# Mutating a minibinder against a deazaflavin-dependent oxidoreductase

The target is a deazaflavin-dependent oxidoreductase of the nitroreductase family, from Actinomycetota.

Target sequence: MPPWAVGTVQGVDDRLVTRLAATRTIEITTIGRRSGQSVRIEIWWFHFENRFIITGTPGRRGWLANLRAEPRMTVHALGQDLPASARLVTDRAFRRRFFTQPNAEVGWYLSQSSLDELVDTAPMIEALLTT

Starting binder sequence: NEFRRRISRMSMRELRELLERLLERIANPKGRSRAERERDQRLFYELMEEREARQDANDSDDAAARRRRQ

The two are predicted to dock like this:
Amino acid sequence: MPPWAVGTVQGVDDRLVTRLAATRTIEITTIGRRSGQSVRIEIWWFHFENRFIITGTPGRRGWLANLRAEPRMTVHALGQDLPASARLVTDRAFRRRFFTQPNAEVGWYLSQSSLDELVDTAPMIEALLTT
Amino acid sequence: NEFRRRISRMSMRELRELLERLLERIANPKGRSRAERERDQRLFYELMEEREARQDANDSDDAAARRRRQ
């Protein structure tokens, strides 16, 4: 069963999802869009409105380019390697709610770009865990 | 400058650990002066810039070129 075929669902293991939702710093492995090689980076994710969100400041982001070309990825968290698929998050209302969260991590994004610029241009994907 | 150069030489583990400590300090600022809180915030932003730069270094063009030279 290809791991990209399944999104985050209630039946995946609610206790695992709860533990994952408490994490911030994870690693992800993507497939380099030109090299075809696995690329592993450390990045934040956020559990927000029942979605696992990965974002960054505006600009070219290699991890986004890789995921646009090959959306299958692996999330490395809690000592586990979790297959996932990336879905672009384009809904502007959701993006605005995300960047108006009151916490220090969101403060980082806002220190680099205006809210309107983040809503319009920030790289943002949902990581859909598969089973 | 020199501080940024030190940050650029940190391992990912060192960078992560310092970011986590700073984030905790920023979230729980009791007993810290305004100057200390501002310094913590500036350092946090510097470290985050470095982390994003490293994420970008895994871009296919630059990463592939470096791998071929090695």

Every structure and binding outcome here comes from computation, not experiment.

## Trial 1: glutamate 20 to arginine, phenylalanine 44 to tyrosine, glutamate 52 to aspartate

With these mutations, predicted binding is far weaker than for the starting binder, which remains the template, meaning the best design so far.

In the template, binder Glu20 grazes target Thr25, and binder Phe44 rests against target Trp44 and Trp108. Binder Glu52 hydrogen-bonds to target Thr57 and forms a salt bridge with target Arg61. A shorter aspartate might not reach these partners, but the variant cannot be placed reliably, so the cause is unresolved.

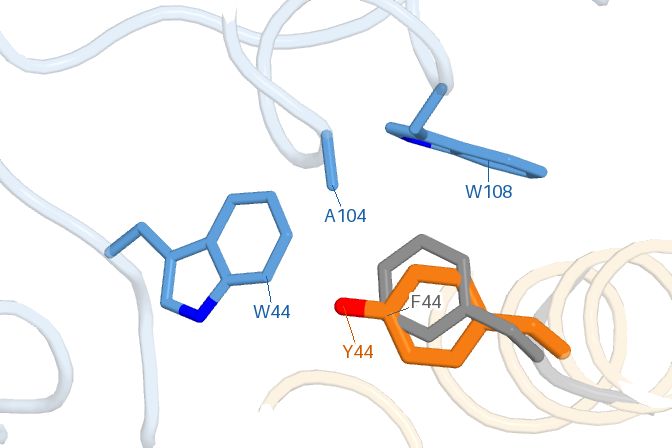
Phenylalanine 44 to tyrosine, overlaid on the template's pose, with the old side chain gray, the new one orange and target Trp44, Ala104 and Trp108 blue. Throughout, dashed lines are the polar contacts of just the one model drawn; the text follows the consensus of the predictions, so the two can differ.

## Trial 2: glutamate 49 to threonine

The modelled interface improves greatly, and this variant becomes the template.

Binder Glu49 has no steady partner, whereas Thr49 lightly touches target Trp108 and Gln112. Binder Glu52 also settles against target Arg61. A small, neutral side chain may suit the tryptophan's edge better than a long acid, though these modest contacts hardly explain so large a gain.

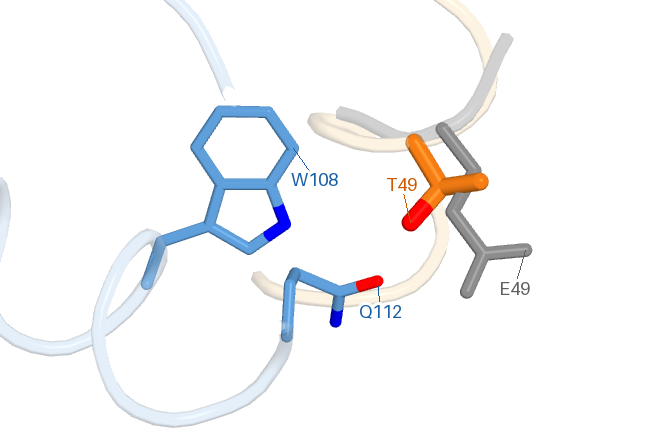
Glutamate 49 to threonine, beside target Trp108 and Gln112.

## Trial 3: alanine 27 to tyrosine, leucine 47 to valine, arginine 51 to tyrosine

This variant is a better predicted binder, and all three mutations are carried forward.

Unlike alanine, binder Tyr27 reaches the target, hydrogen-bonding to its Glu105 and the backbone of its Ala104. Binder Tyr51 trades arginine's contacts with target Ile43 and Trp44 for packing and a hydrogen bond with target Glu42. Binder position 47 has no steady contact before or after. Elsewhere, binder Tyr45 and Thr49 gain hydrogen bonds to the target's Gly107 backbone and Trp108, respectively. The new tyrosines are plausible contributors, but neither is tested alone.

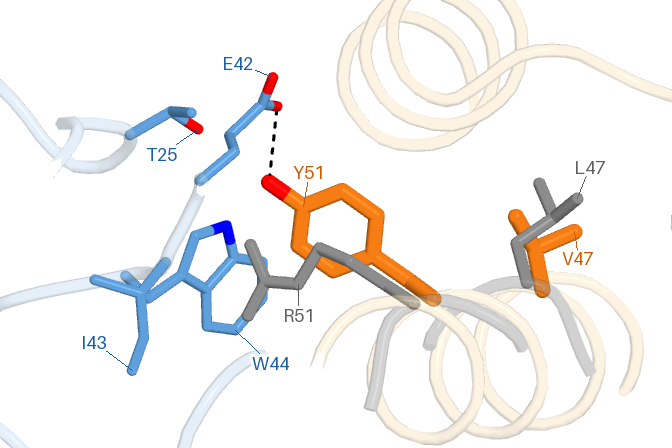
Arginine 51 to tyrosine and leucine 47 to valine, with target Thr25, Glu42, Ile43 and Trp44.

## Trial 4: aspartate 61 to histidine

The histidine variant is predicted to bind far worse, so the template stays.

Binder Asp61 nestles against the target loop containing Gly32, Arg34 and Ser35, hydrogen-bonding to its backbone and the serine. His61 keeps none of this, and the binder shifts. A compact carboxylate accepts hydrogen bonds well, and the bulkier ring probably cannot replace it here.

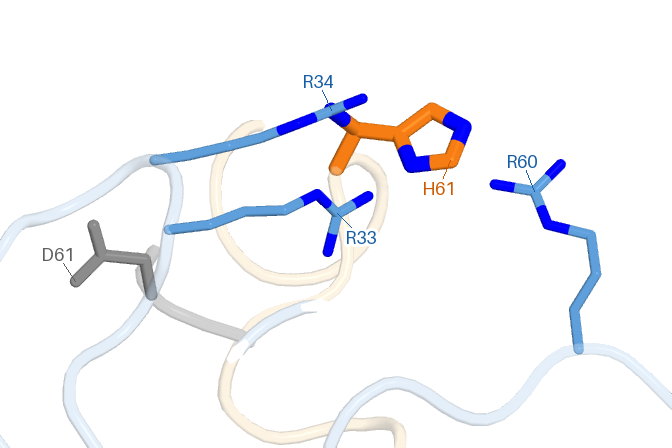
Aspartate 61 to histidine near target Arg33, Arg34 and Arg60, with the old binder overlaid on the new pose.

## Trial 5: tyrosine 27 to phenylalanine, arginine 68 to tyrosine

The modelled interface deteriorates sharply, and neither mutation is kept.

Binder Phe27 touches target Glu105 but lacks tyrosine's hydrogen bonds to that residue and the target's Ala104 backbone. Binder Tyr68 loses arginine's contact with target Gln37. The missing hydroxyl is a likely cost, although the two effects cannot be separated.

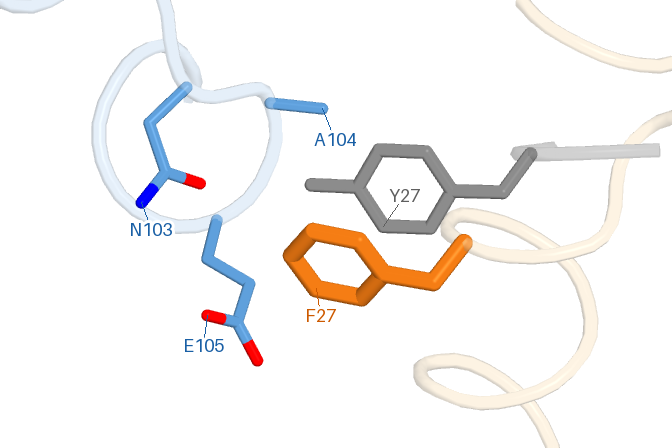
Tyrosine 27 to phenylalanine, beside target Asn103, Ala104 and Glu105.

## Trial 6: isoleucine 26 to valine, tyrosine 45 to alanine

This pair yields a much poorer predicted binder and is discarded.

Binder Tyr45 lies across target Gly107, Trp108 and Ser111, while Ala45 only brushes the tryptophan. Binder Val26 loses isoleucine's faint contact with target Ala104. Removing the aromatic ring sacrifices much more packing, so it is the likelier cause.

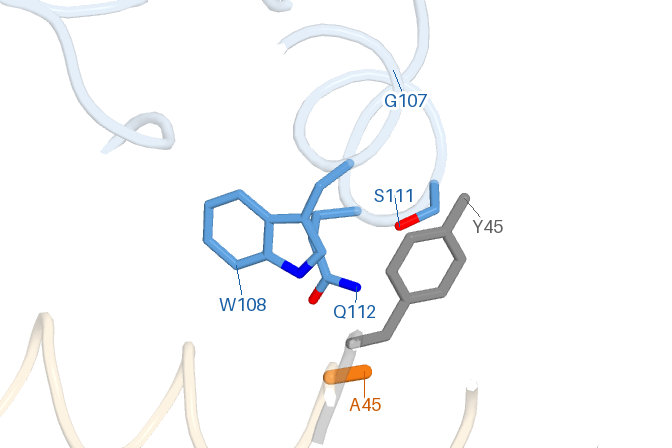
Tyrosine 45 to alanine, with target Gly107, Trp108, Ser111 and Gln112.

## Trial 7: leucine 19 to tryptophan, tyrosine 45 to methionine, aspartate 59 to isoleucine

Predicted binding is far weaker, leaving the template in place.

Binder Trp19 gains a contact with target Trp44 that leucine lacks. Binder Met45 still meets target Trp108 and Ser111 but loses target Gly107. Binder Ile59 retains aspartate's packing against target Ile41, Gly62 and Trp63, without its backbone hydrogen bonds to the latter two. Hydrophobic contact apparently cannot make up for the lost polar bonds.

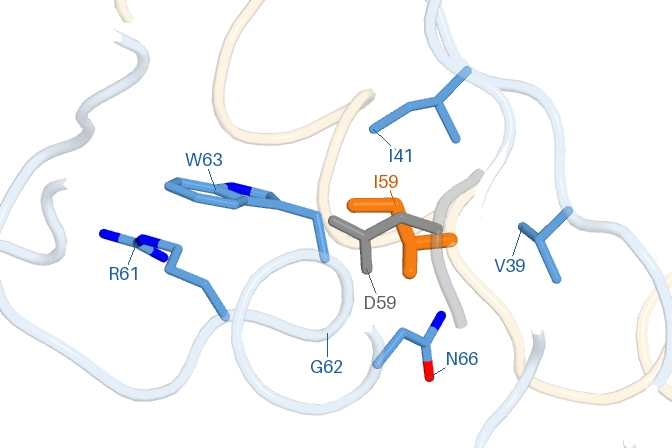
Aspartate 59 to isoleucine, among target residues including Ile41, Gly62 and Trp63.

## Trial 8: methionine 12 to isoleucine, tyrosine 45 to phenylalanine, arginine 67 to histidine

The result is predicted to bind worse and is not adopted.

Binder position 12 touches target Glu42 either way, and binder position 67 has no steady partner in either form. Binder Phe45 preserves the ring's packing but loses the hydrogen bonds to target Gly107 and Trp108. This suggests that the hydroxyl matters, although every replacement of Tyr45 so far comes with other mutations.

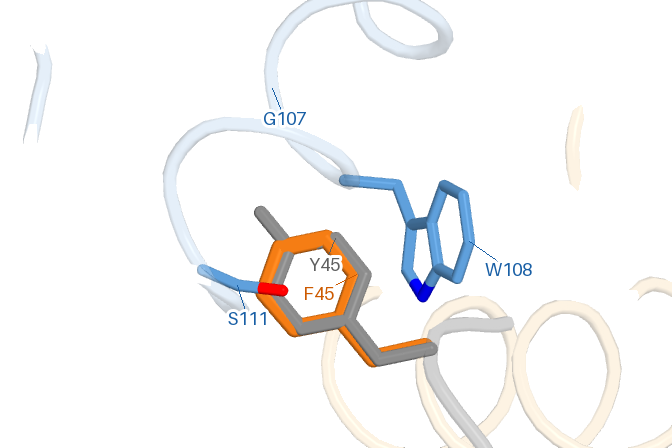
Tyrosine 45 to phenylalanine, beside target Gly107, Trp108 and Ser111.

## Trial 9: glutamine 55 to arginine

Predicted binding is about the same, and the template keeps glutamine.

Binder Arg55 stays against target Ile43 but drops glutamine's hydrogen bond to the target's Glu42 backbone. Binder Glu52 loses its bonds to target Thr57, while binder Asp61 gains a salt bridge with target Arg33. These changes may offset each other.

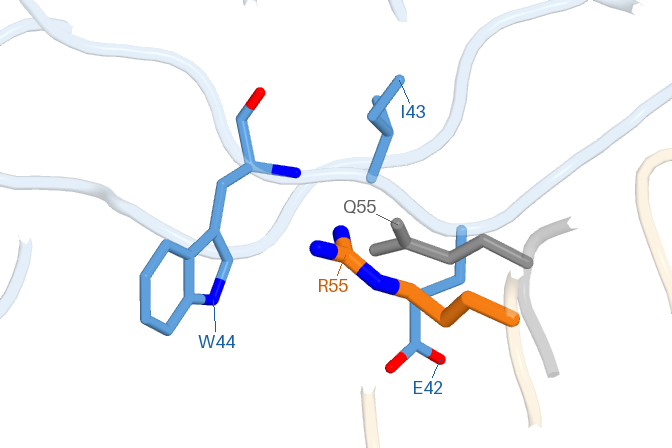
Glutamine 55 to arginine, with target Glu42, Ile43 and Trp44.

## Trial 10: methionine 48 to phenylalanine, tyrosine 51 to isoleucine

Together these make a far poorer predicted binder, and both are dropped.

In the template, binder Met48 contacts target Trp44 and Trp108, and binder Tyr51 bonds to target Glu42. A rigid ring may fit the tryptophans less well than flexible methionine, and isoleucine has no hydroxyl. Without a dependable model of the variant complex, both ideas remain conjecture.

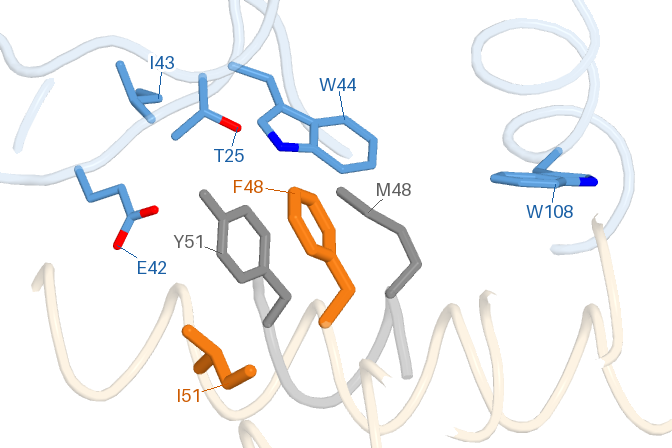
Methionine 48 to phenylalanine and tyrosine 51 to isoleucine, with target residues including Glu42, Trp44 and Trp108.

## Trial 11: aspartate 56 to threonine, serine 60 to threonine

Predicted binding is stronger, and both threonines enter the template.

Binder Thr56 gives up aspartate's salt bridge with target Arg61 and now only skims it. Binder Thr60 makes a slight contact with target Val39, where serine has no steady partner. Binder Asp61 gains a hydrogen bond to the target's Arg33 backbone, so a better-seated binder loop may explain the gain.

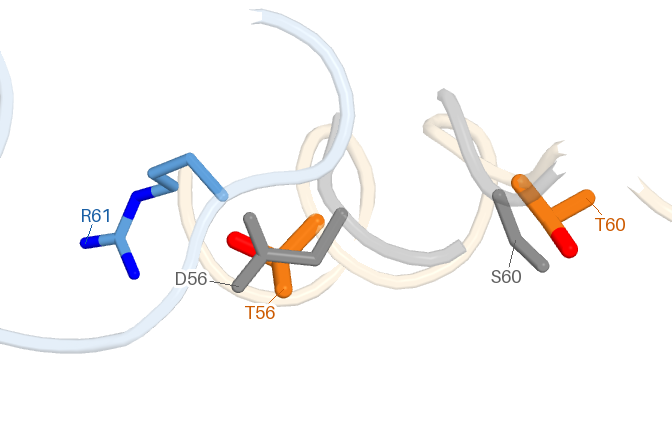
Aspartate 56 to threonine and serine 60 to threonine, with target Arg61.

## Trial 12: serine 8 to alanine, alanine 53 to lysine, asparagine 58 to glutamine

The variant is predicted to bind about equally well, so the template stands.

Binder positions 8 and 53 make no steady contact before or after. Binder Gln58 meets target Ile41 more fully than asparagine and bonds to the target's Glu42 backbone. However, binder Asp61 loses its hold on target Gly32 and the Arg33 backbone while gaining a salt bridge to that arginine. The exchanges seem to balance.

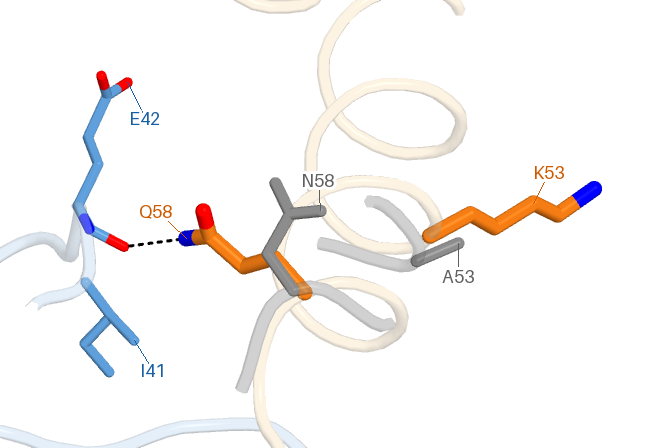
Asparagine 58 to glutamine and alanine 53 to lysine, with target Ile41 and Glu42.

## Trial 13: arginine 16 to lysine

With lysine, the modelled interface deteriorates, and arginine is retained.

Both side chains touch target Thr25, but only binder Arg16 forms a salt bridge with target Glu42. Binder Asp61 also loses some hydrogen bonds. Positive charge alone seems insufficient, perhaps because the bridge needs arginine's longer reach and broader tip.

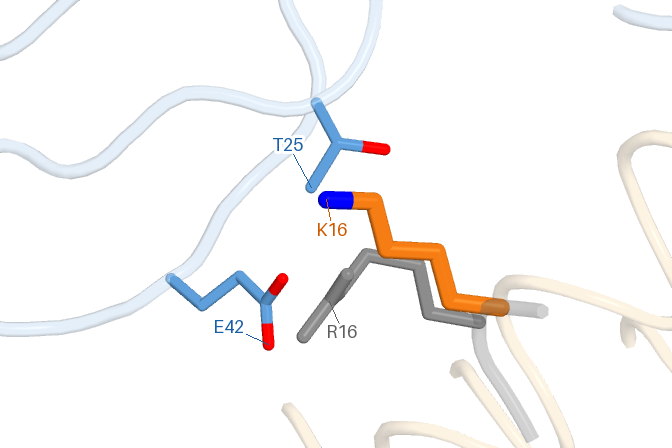
Arginine 16 to lysine, beside target Thr25 and Glu42.

## Trial 14: glutamate 24 to aspartate

Predicted binding is essentially unchanged, and the mutation is not kept.

Neither acid at binder position 24 steadily contacts the target, which probably explains why shortening it matters little.

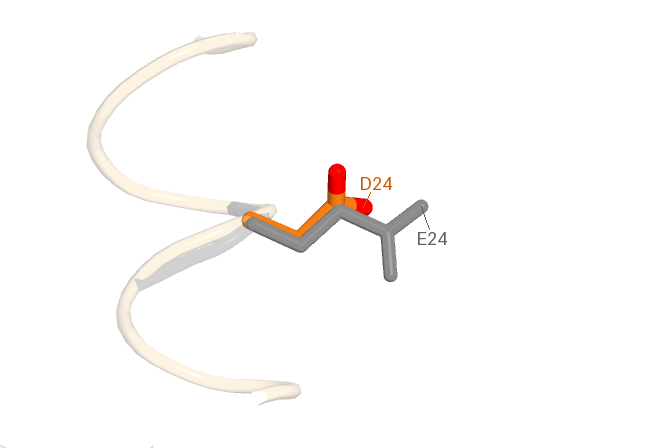
Glutamate 24 to aspartate, with no target residue near enough to draw.

## Trial 15: threonine 56 to aspartate, alanine 57 to glutamate

This is a comparable predicted binder, and the template stays.

Binder Asp56 restores the salt bridge with target Arg61, while binder Glu57, like alanine, finds no steady partner. Binder Asp61 loses packing against target Ser35. The restored bridge brings no evident net benefit. The result also hints that binder Thr60 drives the gain in trial 11, though the added glutamate clouds the comparison.

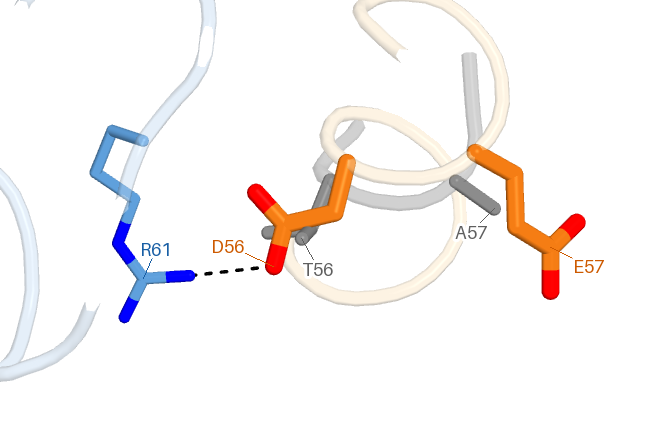
Threonine 56 to aspartate and alanine 57 to glutamate, with target Arg61.

## Trial 16: tyrosine 51 to lysine

Predicted binding becomes much weaker, so tyrosine remains.

Binder Lys51 replaces tyrosine's hydrogen bond to target Glu42 with a salt bridge. Farther away, binder Asp59 loses target Ile41, and binder Asp61 loses target Gly32 and Arg33. Since arginine also occupies position 51 in an earlier, poorer predicted binder, a neutral ring with a hydroxyl may seat the helix better than a flexible cation.

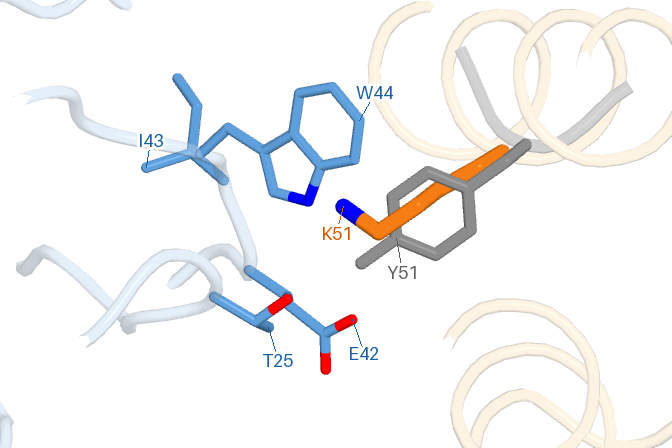
Tyrosine 51 to lysine, with target Thr25, Glu42, Ile43 and Trp44.

## Trial 17: glutamate 52 to leucine, glutamine 55 to tryptophan

The double mutant is predicted to bind far worse and is set aside.

In the template, binder Glu52 engages target Thr57, Arg61 and Trp108, while binder Gln55 bonds to the target's Glu42 backbone. Leucine cannot reproduce glutamate's polar contacts, and tryptophan may crowd the target strand. The variant's placement is too uncertain to confirm either explanation.

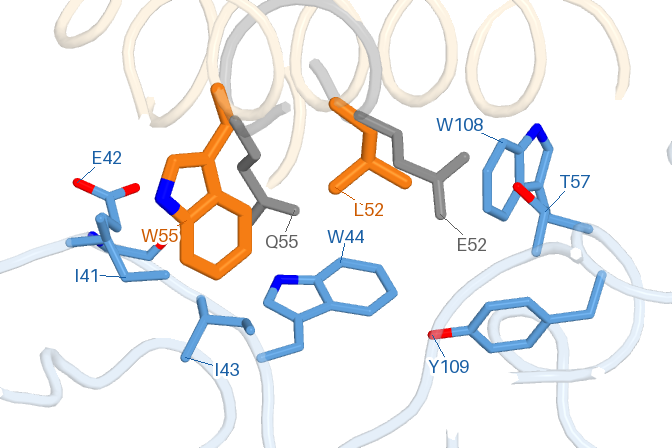
Glutamate 52 to leucine and glutamine 55 to tryptophan, overlaid on the template's pose near target Glu42, Ile43, Thr57 and Trp108.

## The final design

The best design is the template from trial 11, a far better predicted binder than the start. It carries alanine 27 to tyrosine, leucine 47 to valine, glutamate 49 to threonine, arginine 51 to tyrosine, aspartate 56 to threonine and serine 60 to threonine. Its interface is modelled with confidence.

Final binder sequence: NEFRRRISRMSMRELRELLERLLERIYNPKGRSRAERERDQRLFYEVMTEYEARQTANDTDDAAARRRRQ

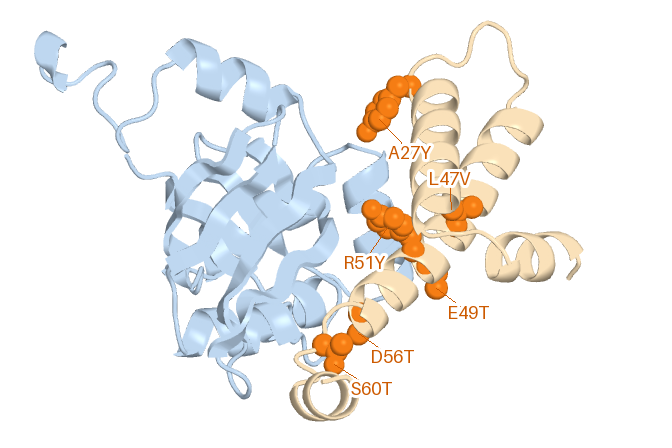
The final complex, with the target pale blue, the binder pale orange and side chains that differ from the start as orange spheres.

## What this target wants from a binder

Around target Trp44 and Trp108, the predictions favor keeping the binder's hydrophobic Phe44 and Met48, with small, neutral Thr49 alongside. They also favor tyrosines that combine a ring with hydrogen bonding: binder Tyr27 at target Ala104 and Glu105, binder Tyr45 at target Gly107, and binder Tyr51 at target Glu42.

The favored charged anchors are binder Arg16 for target Glu42 and binder Glu52 for target Thr57 and Arg61. The binder's short acids, Asp59 and Asp61, hold the target backbone at Gly62 to Trp63 and Arg33 to Ser35, respectively. Evidence is clearest at binder positions 16, 49, 51 and 61, where single mutations change the outcome. The other preferences rest on combined mutations.

The predictions disfavor lysine at binder position 16 or 51, glutamate at 49 and histidine at 61. Less certainly, they argue against removing the interface tyrosines' hydroxyls or swapping acidic anchors for hydrophobic residues. An added salt bridge does not by itself ensure stronger predicted binding.